Researcher: This site on the antirepressor protein C-terminal domain-containing protein mixes a large tryptophan ring with charged and polar side chains. How does a nanobody cover the ring while satisfying its neighbours?

The target sequence is MIPEYITLAEAAKTLNLGPRKMIRTLKSRGILDNQRLPSWRYTKRGLFKVETKSFHHPVRGLQHSAKTLVSPAGLEFLRKEFAEQIDIQEAS

The starting nanobody is QVQLQESGGGLVQPGGSLRLSCIASGRTSIIKEMGWFRQVPGKERTFVSGIDWRLGDAYYVNSVKGRFTISRDRAKNTVYLQMNSLKPEDTAVYYCAALDSFLGLEYWGQGTQVTVSS

This is the structural model for those sequences.
Amino acid sequence: MIPEYITLAEAAKTLNLGPRKMIRTLKSRGILDNQRLPSWRYTKRGLFKVETKSFHHPVRGLQHSAKTLVSPAGLEFLRKEFAEQIDIQEAS
Amino acid sequence: QVQLQESGGGLVQPGGSLRLSCIASGRTSIIKEMGWFRQVPGKERTFVSGIDWRLGDAYYVNSVKGRFTISRDRAKNTVYLQMNSLKPEDTAVYYCAALDSFLGLEYWGQGTQVTVSS
Repeated sequence: MIPEYITLAEAAKTLNLGPRKMIRTLKSRGILDNQRLPSWRYTKRGLFKVETKSFHHPVRGLQHSAKTLVSPAGLEFLRKEFAEQIDIQEAS
Repeated sequence: QVQLQESGGGLVQPGGSLRLSCIASGRTSIIKEMGWFRQVPGKERTFVSGIDWRLGDAYYVNSVKGRFTISRDRAKNTVYLQMNSLKPEDTAVYYCAALDSFLGLEYWGQGTQVTVSS
């Protein structure tokens, strides 16, 4: 069975975190780079994956994009990474 | 847009050492990390070690920690894998790989055979 992958924004919503703040923190901790892409340190553990897509832009022609997805194990990793922030949000 | 050329594989006895090298060429400014994978016939290619290109932070799978050391020389666009205390289960084709910072694409070398046998 293939694990269900979700977006970074969906992961933030599930954890009751602001998505921009979560992504900014992940960049500052070196988990994501400036393009929001993870390193092999995390993808080869099955926490994240990178999905590439091709699309046709009306002016620029064929384009490519990459997007980071979060596995169930990745979601639990994020839950632990932000555990103190989640606890504070729940108390308030 | 990145080409990788490996060297350093060979035949060695258990407990021996080998040093793999991999030179990157082409559009090397997009490389965010480099690393090594290995493949045993009939099995999927598996991750061995990686190194962040700019900062030099290295990481390893548990089965090689303490025996293998990855390093890089940014001036030569080269990554190395020092393999010590080699075991028969380390026998595989070793592939150099690069991960780009643009689309997360992976670039691969041709592979070099490492055989550990008495």

Modeller: Every structure and binding effect here is a computational prediction rather than a laboratory measurement. Numbering is sequential along each chain, not an antibody scheme. Edits are always in the binder, and each variant is compared with the baseline, the best design so far.

Researcher: Tyr59 in CDR2 packs on target Trp40 and Arg41, and Leu103 in CDR3 on target His64, Ser65 and Ala66. How does p.Tyr59Gly + p.Leu103Glu affect the favourability of binding?

Modeller: It is predicted to fall sharply, with no reliable pose. Losing the ring or adding charge beside the target strand could be responsible.

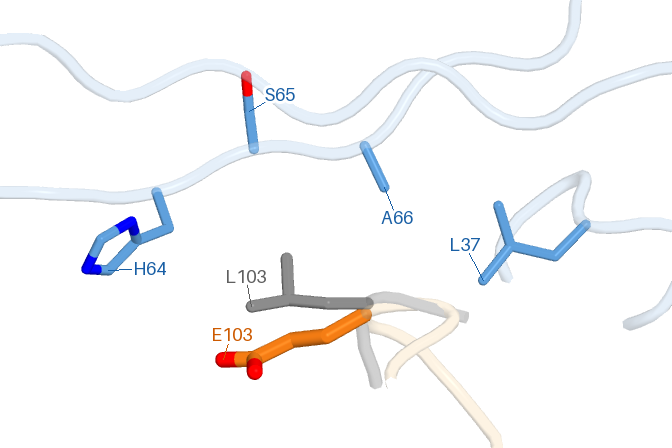
The p.Leu103Glu edit overlaid on the earlier pose near target His64 and Ala66, with old side chain gray, new orange and target blue. Here and below, any dashes link polar atoms that lie close in one sampled model; a bond that most other predictions lack is treated as absent in the text.

Researcher: Ser101 grazes target Asp33, Gln35 and Leu37. What would you anticipate from p.Tyr59Thr + p.Ser101Gly?

Modeller: A predicted decline, and an uncertain pose. Threonine may be too short to cover target Trp40 and Arg41, though glycine could also loosen the loop.

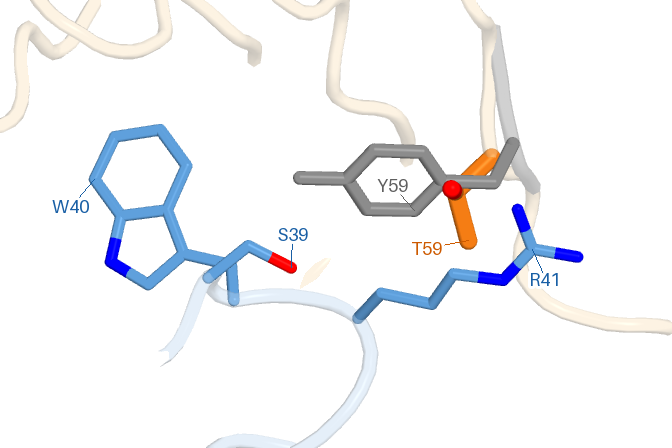
The p.Tyr59Thr edit overlaid on the earlier pose near target Trp40 and Arg41.

Researcher: Asp52 has no steady target contact, and Ala98 only brushes target Trp40. Is binding worse or better with p.Asp52Asn + p.Ala98Phe?

Modeller: Better, the model suggests, so this becomes the baseline. Asn52 still has no steady contact and Phe98 stays peripheral, so the contacts don't explain the gain.

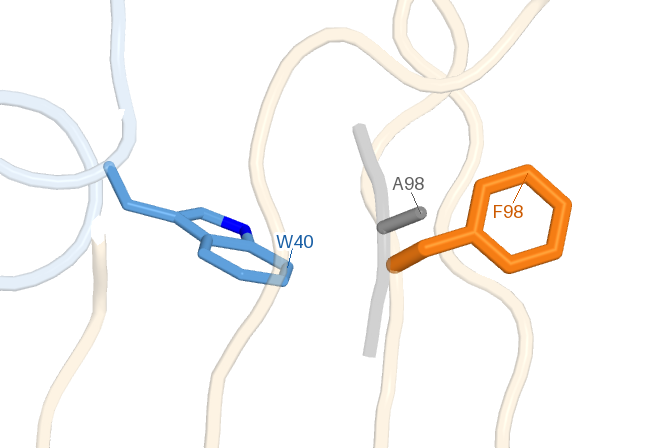
The p.Ala98Phe edit beside target Trp40.

Researcher: Leu103 now rests on target His64 and Ser65. Would p.Phe98Ile + p.Leu103Tyr loosen the hold?

Modeller: Yes, greatly, in the prediction, and no convincing pose emerges. Tyrosine may crowd the target strand, or branched isoleucine may disturb the base of CDR3.

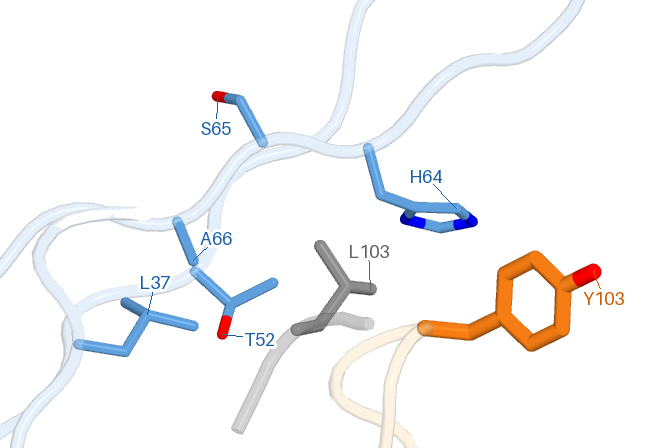
The p.Leu103Tyr edit overlaid on the earlier pose near target His64 and Ser65.

Researcher: Lys32 forms a salt bridge with target Asp33 and hydrogen-bonds to the backbone of target Leu37. Leu99 packs on target Trp40. How does p.Lys32Leu + p.Leu99Phe change affinity?

Modeller: Predicted affinity drops steeply, and the placement is unreliable. Leucine cannot make either of lysine's polar bonds, and phenylalanine may be too bulky.

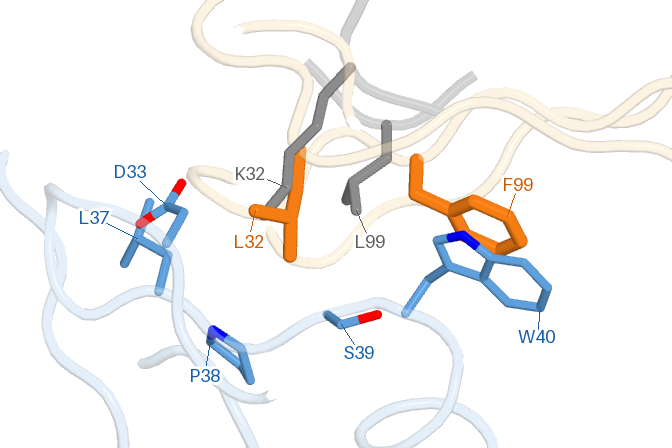
The p.Lys32Leu + p.Leu99Phe edits near target Asp33, Leu37 and Trp40.

Researcher: Asp100 has no lasting target contact, and Phe102 skims target Gln35 and Leu37. Is p.Asp100Glu + p.Phe102Arg a help or a hindrance?

Modeller: A predicted help, and both edits join the baseline. The contacts are essentially unchanged and offer no explanation. Arginine may simply suit this partly polar edge better than a hydrophobic ring.

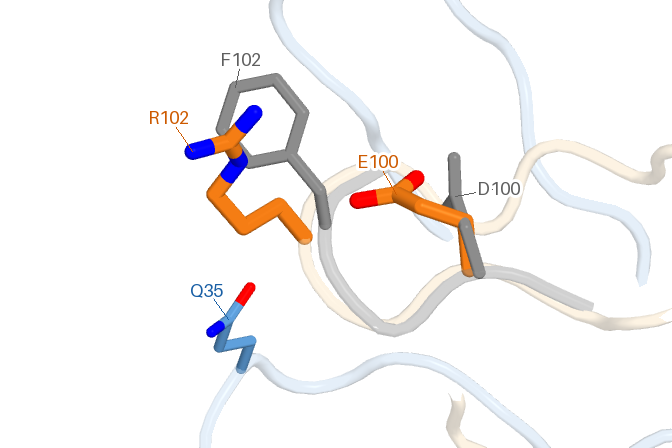
The p.Asp100Glu + p.Phe102Arg edits with target Gln35.

Researcher: Like Leu99, Glu106 packs on target Trp40. It also hydrogen-bonds to it and forms a salt bridge with target Lys44. What does p.Leu99Val + p.Glu106Tyr do to the favourability of binding?

Modeller: The computed favourability falls a long way, without a trustworthy pose. Tyrosine lacks the charge to pair with the lysine, and valine has less reach than leucine.

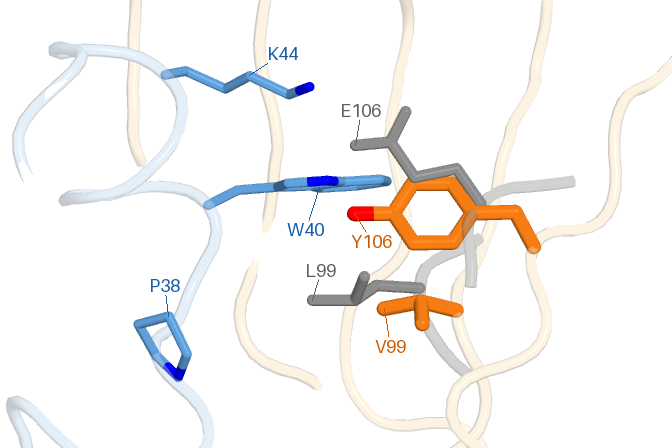
The p.Leu99Val + p.Glu106Tyr edits overlaid on the earlier pose near target Trp40 and Lys44.

Researcher: Arg102 lightly touches target Gln35 and Leu37. What would you expect from p.Arg102Lys + p.Glu106Tyr?

Modeller: A large predicted decline, with the pose again unresolved. Lysine keeps the charge at 102, so suspicion falls on losing the glutamate.

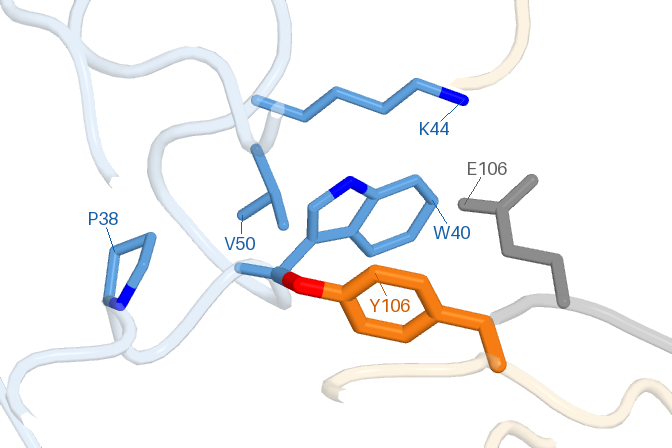
The p.Glu106Tyr edit near target Trp40 and Lys44.

Researcher: Ala58 grazes target Arg41, while Leu103 lies against target His64, Ser65 and Ala66. Does p.Ala58Thr + p.Leu103Ile make binding worse or better?

Modeller: Much worse, by prediction. Thr58 still only grazes the arginine, Ile103 loses target Ser65, and binder Ala97 gains packing on target Trp40. Both new side chains branch near the backbone, which may strain their loops, but the contacts hardly explain so large a loss.

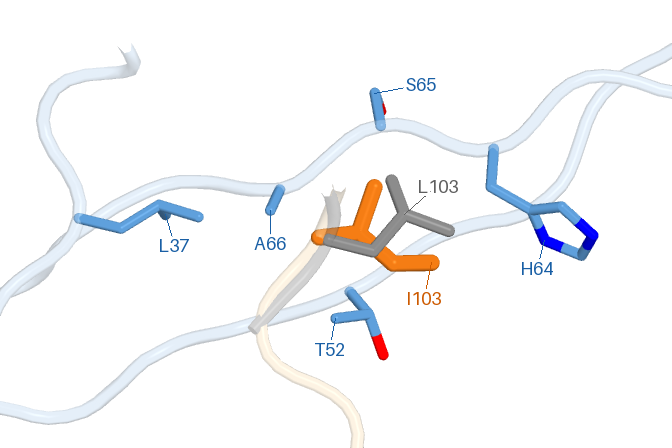
The p.Leu103Ile edit near target His64, Ser65 and Ala66.

Researcher: In this baseline Tyr59 packs on target Arg41, and Ala97 brushes target Trp40. Would p.Tyr59Leu + p.Ala97Gln loosen the hold?

Modeller: Yes, the modelled hold is far weaker, and no pose is dependable. Leucine offers arginine no flat ring to lie against, and glutamine may crowd the tryptophan.

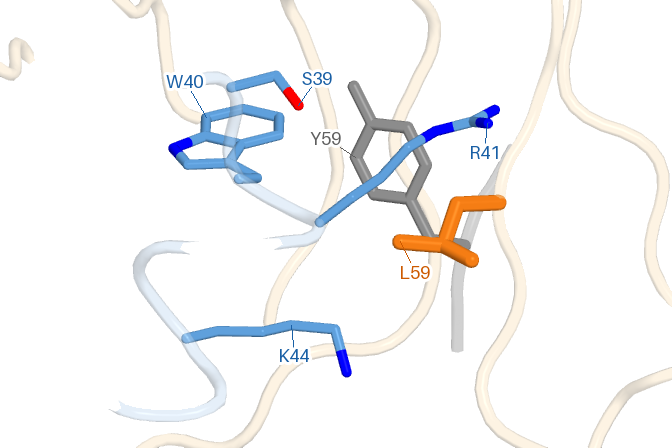
The p.Tyr59Leu edit near target Trp40 and Arg41.

Researcher: Leu103 still contacts target His64, Ser65 and Ala66. How does p.Leu103Ser alone change affinity?

Modeller: It raises predicted affinity and enters the baseline. Ser103 keeps packing on target His64, and its backbone hydrogen-bonds to target Thr52. Binder Arg102 now packs on target Gln35, and binder Leu105 on target His64. The smaller side chain probably lets the loop settle closer.

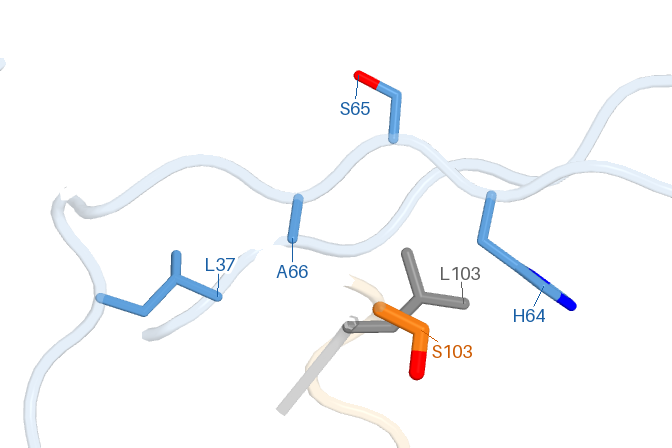
The p.Leu103Ser edit near target His64, Ser65 and Ala66.

Researcher: Gly35 just reaches target Trp40, and Gly104 skims target Val50, Thr52 and Ala66. What is your verdict on p.Gly35Glu + p.Gly104Ala?

Modeller: A severe predicted hindrance, with no credible pose. Either glycine may sit where a side chain has no room.

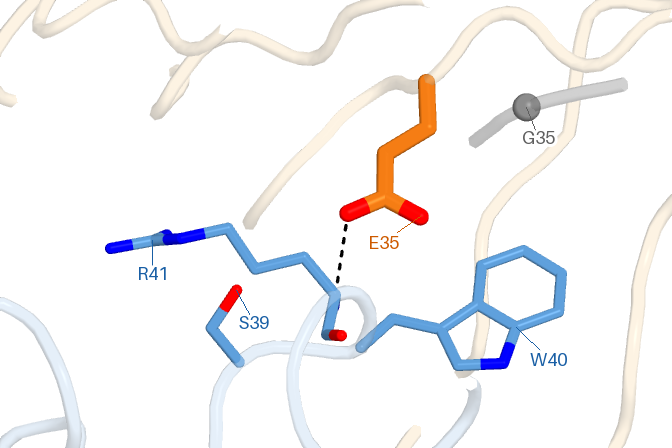
The p.Gly35Glu edit near target Ser39, Trp40 and Arg41.

Researcher: Take Gly35 again, along with Ser103 and its contacts to target Thr52 and His64. How does p.Gly35Leu + p.Ser103Asn affect favourability?

Modeller: It goes far down in the model, and the binder cannot be placed reliably. Both edits add bulk, which could push the binder off the tryptophan or the strands.

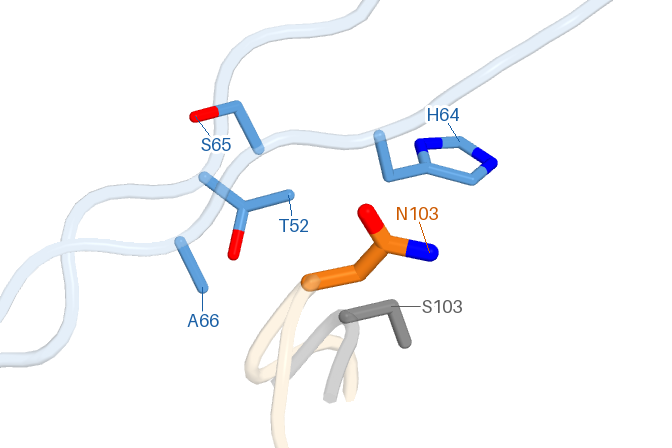
The p.Ser103Asn edit overlaid on the earlier pose near target Thr52 and His64.

Researcher: Leu105 packs on target Thr52 and His64, and Glu106 still bonds to target Trp40 and Lys44. What would you anticipate from p.Leu105Asn + p.Glu106Tyr?

Modeller: A steep predicted decline, leaving the pose in doubt. The pair gives up a nonpolar side chain and a charge partner, and either might matter.

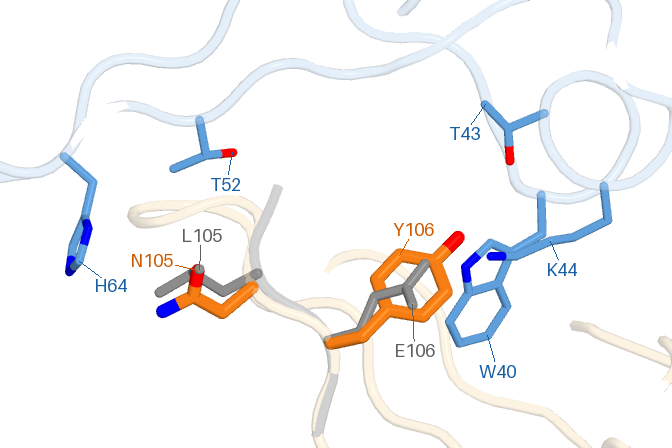
The p.Leu105Asn + p.Glu106Tyr edits overlaid on the earlier pose near target Trp40, Lys44 and His64.

Researcher: Arg102 rests on target Gln35, and Gly104 lies near target Val50, Thr52 and Ala66. Is binding worse or better with p.Arg102Asn + p.Gly104Arg?

Modeller: Far worse, the prediction says, with no settled pose. Arginine may not fit at 104, and asparagine may fall short of the glutamine.

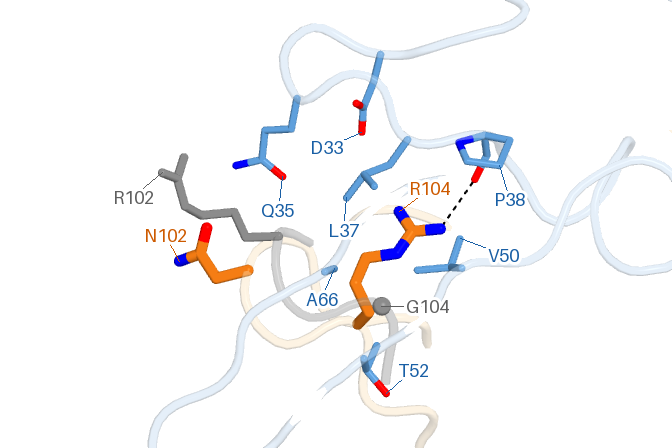
The p.Arg102Asn + p.Gly104Arg edits near target Gln35, Val50 and Thr52.

Researcher: Would p.Leu105Val alone, at the contact with target Thr52 and His64, loosen the hold?

Modeller: Yes, the predicted hold weakens greatly. Val105 keeps the histidine but loses the threonine, suggesting that leucine's length is needed to span both.

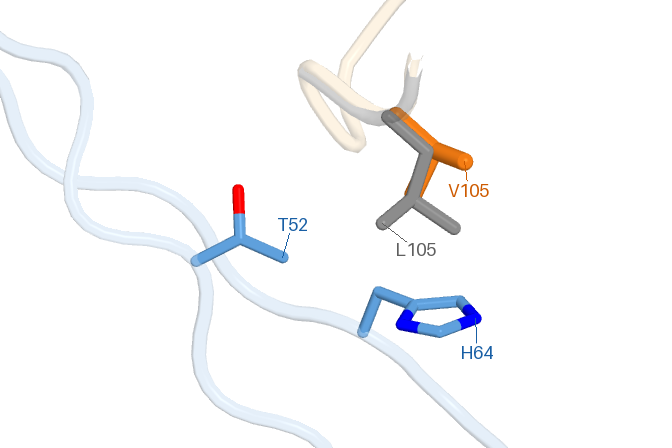
The p.Leu105Val edit beside target Thr52 and His64.

Researcher: How does p.Gly35Thr alone, at the fringe of target Trp40, change affinity?

Modeller: It lowers predicted affinity sharply, and no firm pose remains. Together with the glutamate and leucine variants, this suggests that glycine leaves space the tryptophan needs. A residue can matter while making little contact.

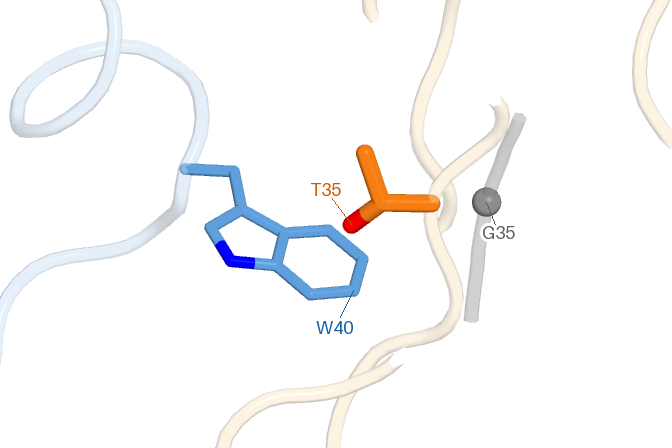
The p.Gly35Thr edit overlaid on the earlier pose beside target Trp40.

Researcher: Ala97 packs on target Trp40, and Phe98 brushes it. Is p.Ala97Gly + p.Phe98Tyr a help or a hindrance?

Modeller: A predicted help, so both edits are kept. Each new residue touches the tryptophan only lightly. Removing the methyl group may ease crowding, but the contacts don't establish that or show which edit is responsible.

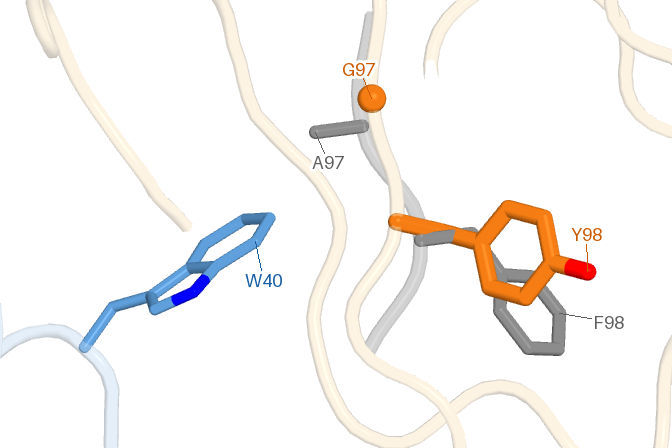
The p.Ala97Gly + p.Phe98Tyr edits beside target Trp40.

Researcher: Which design is best overall?

Modeller: That one, with a confidently modelled interface and far better predicted binding than the start. It carries p.Asp52Asn + p.Ala97Gly + p.Ala98Tyr + p.Asp100Glu + p.Phe102Arg + p.Leu103Ser.

Its sequence is QVQLQESGGGLVQPGGSLRLSCIASGRTSIIKEMGWFRQVPGKERTFVSGINWRLGDAYYVNSVKGRFTISRDRAKNTVYLQMNSLKPEDTAVYYCGYLESRSGLEYWGQGTQVTVSS

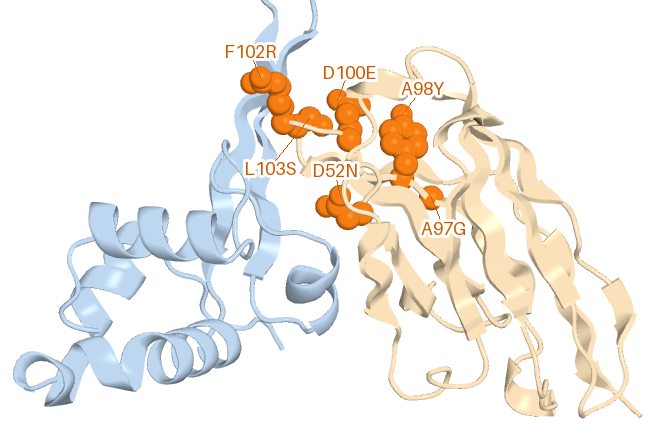
The final complex, target pale blue and binder pale orange, with side chains that differ from the start as orange spheres.

Researcher: What does this target want from a binder?

Modeller: The predictions favor a roomy, largely nonpolar cradle for target Trp40. Binder Phe37, Phe47, Tyr59 and Leu99 pack on it, binder Glu33 hydrogen-bonds to its backbone, and glycines at binder positions 35 and 97 appear to leave it space.

Around it, they favor complementary charges: binder Lys32 with target Asp33, binder Asp57 with target Arg41, and binder Glu106 with target Lys44. Along the target strands, CDR3 fares best with a small Ser103, a glycine at 104 and a leucine at 105 that reaches both target Thr52 and His64.

They disfavor bulk at binder position 35 and shortening Leu105, each seen with a single edit. Replacing binder Lys32, Tyr59, Leu99, Gly104 or Glu106 also looks risky, though that evidence comes only from paired edits.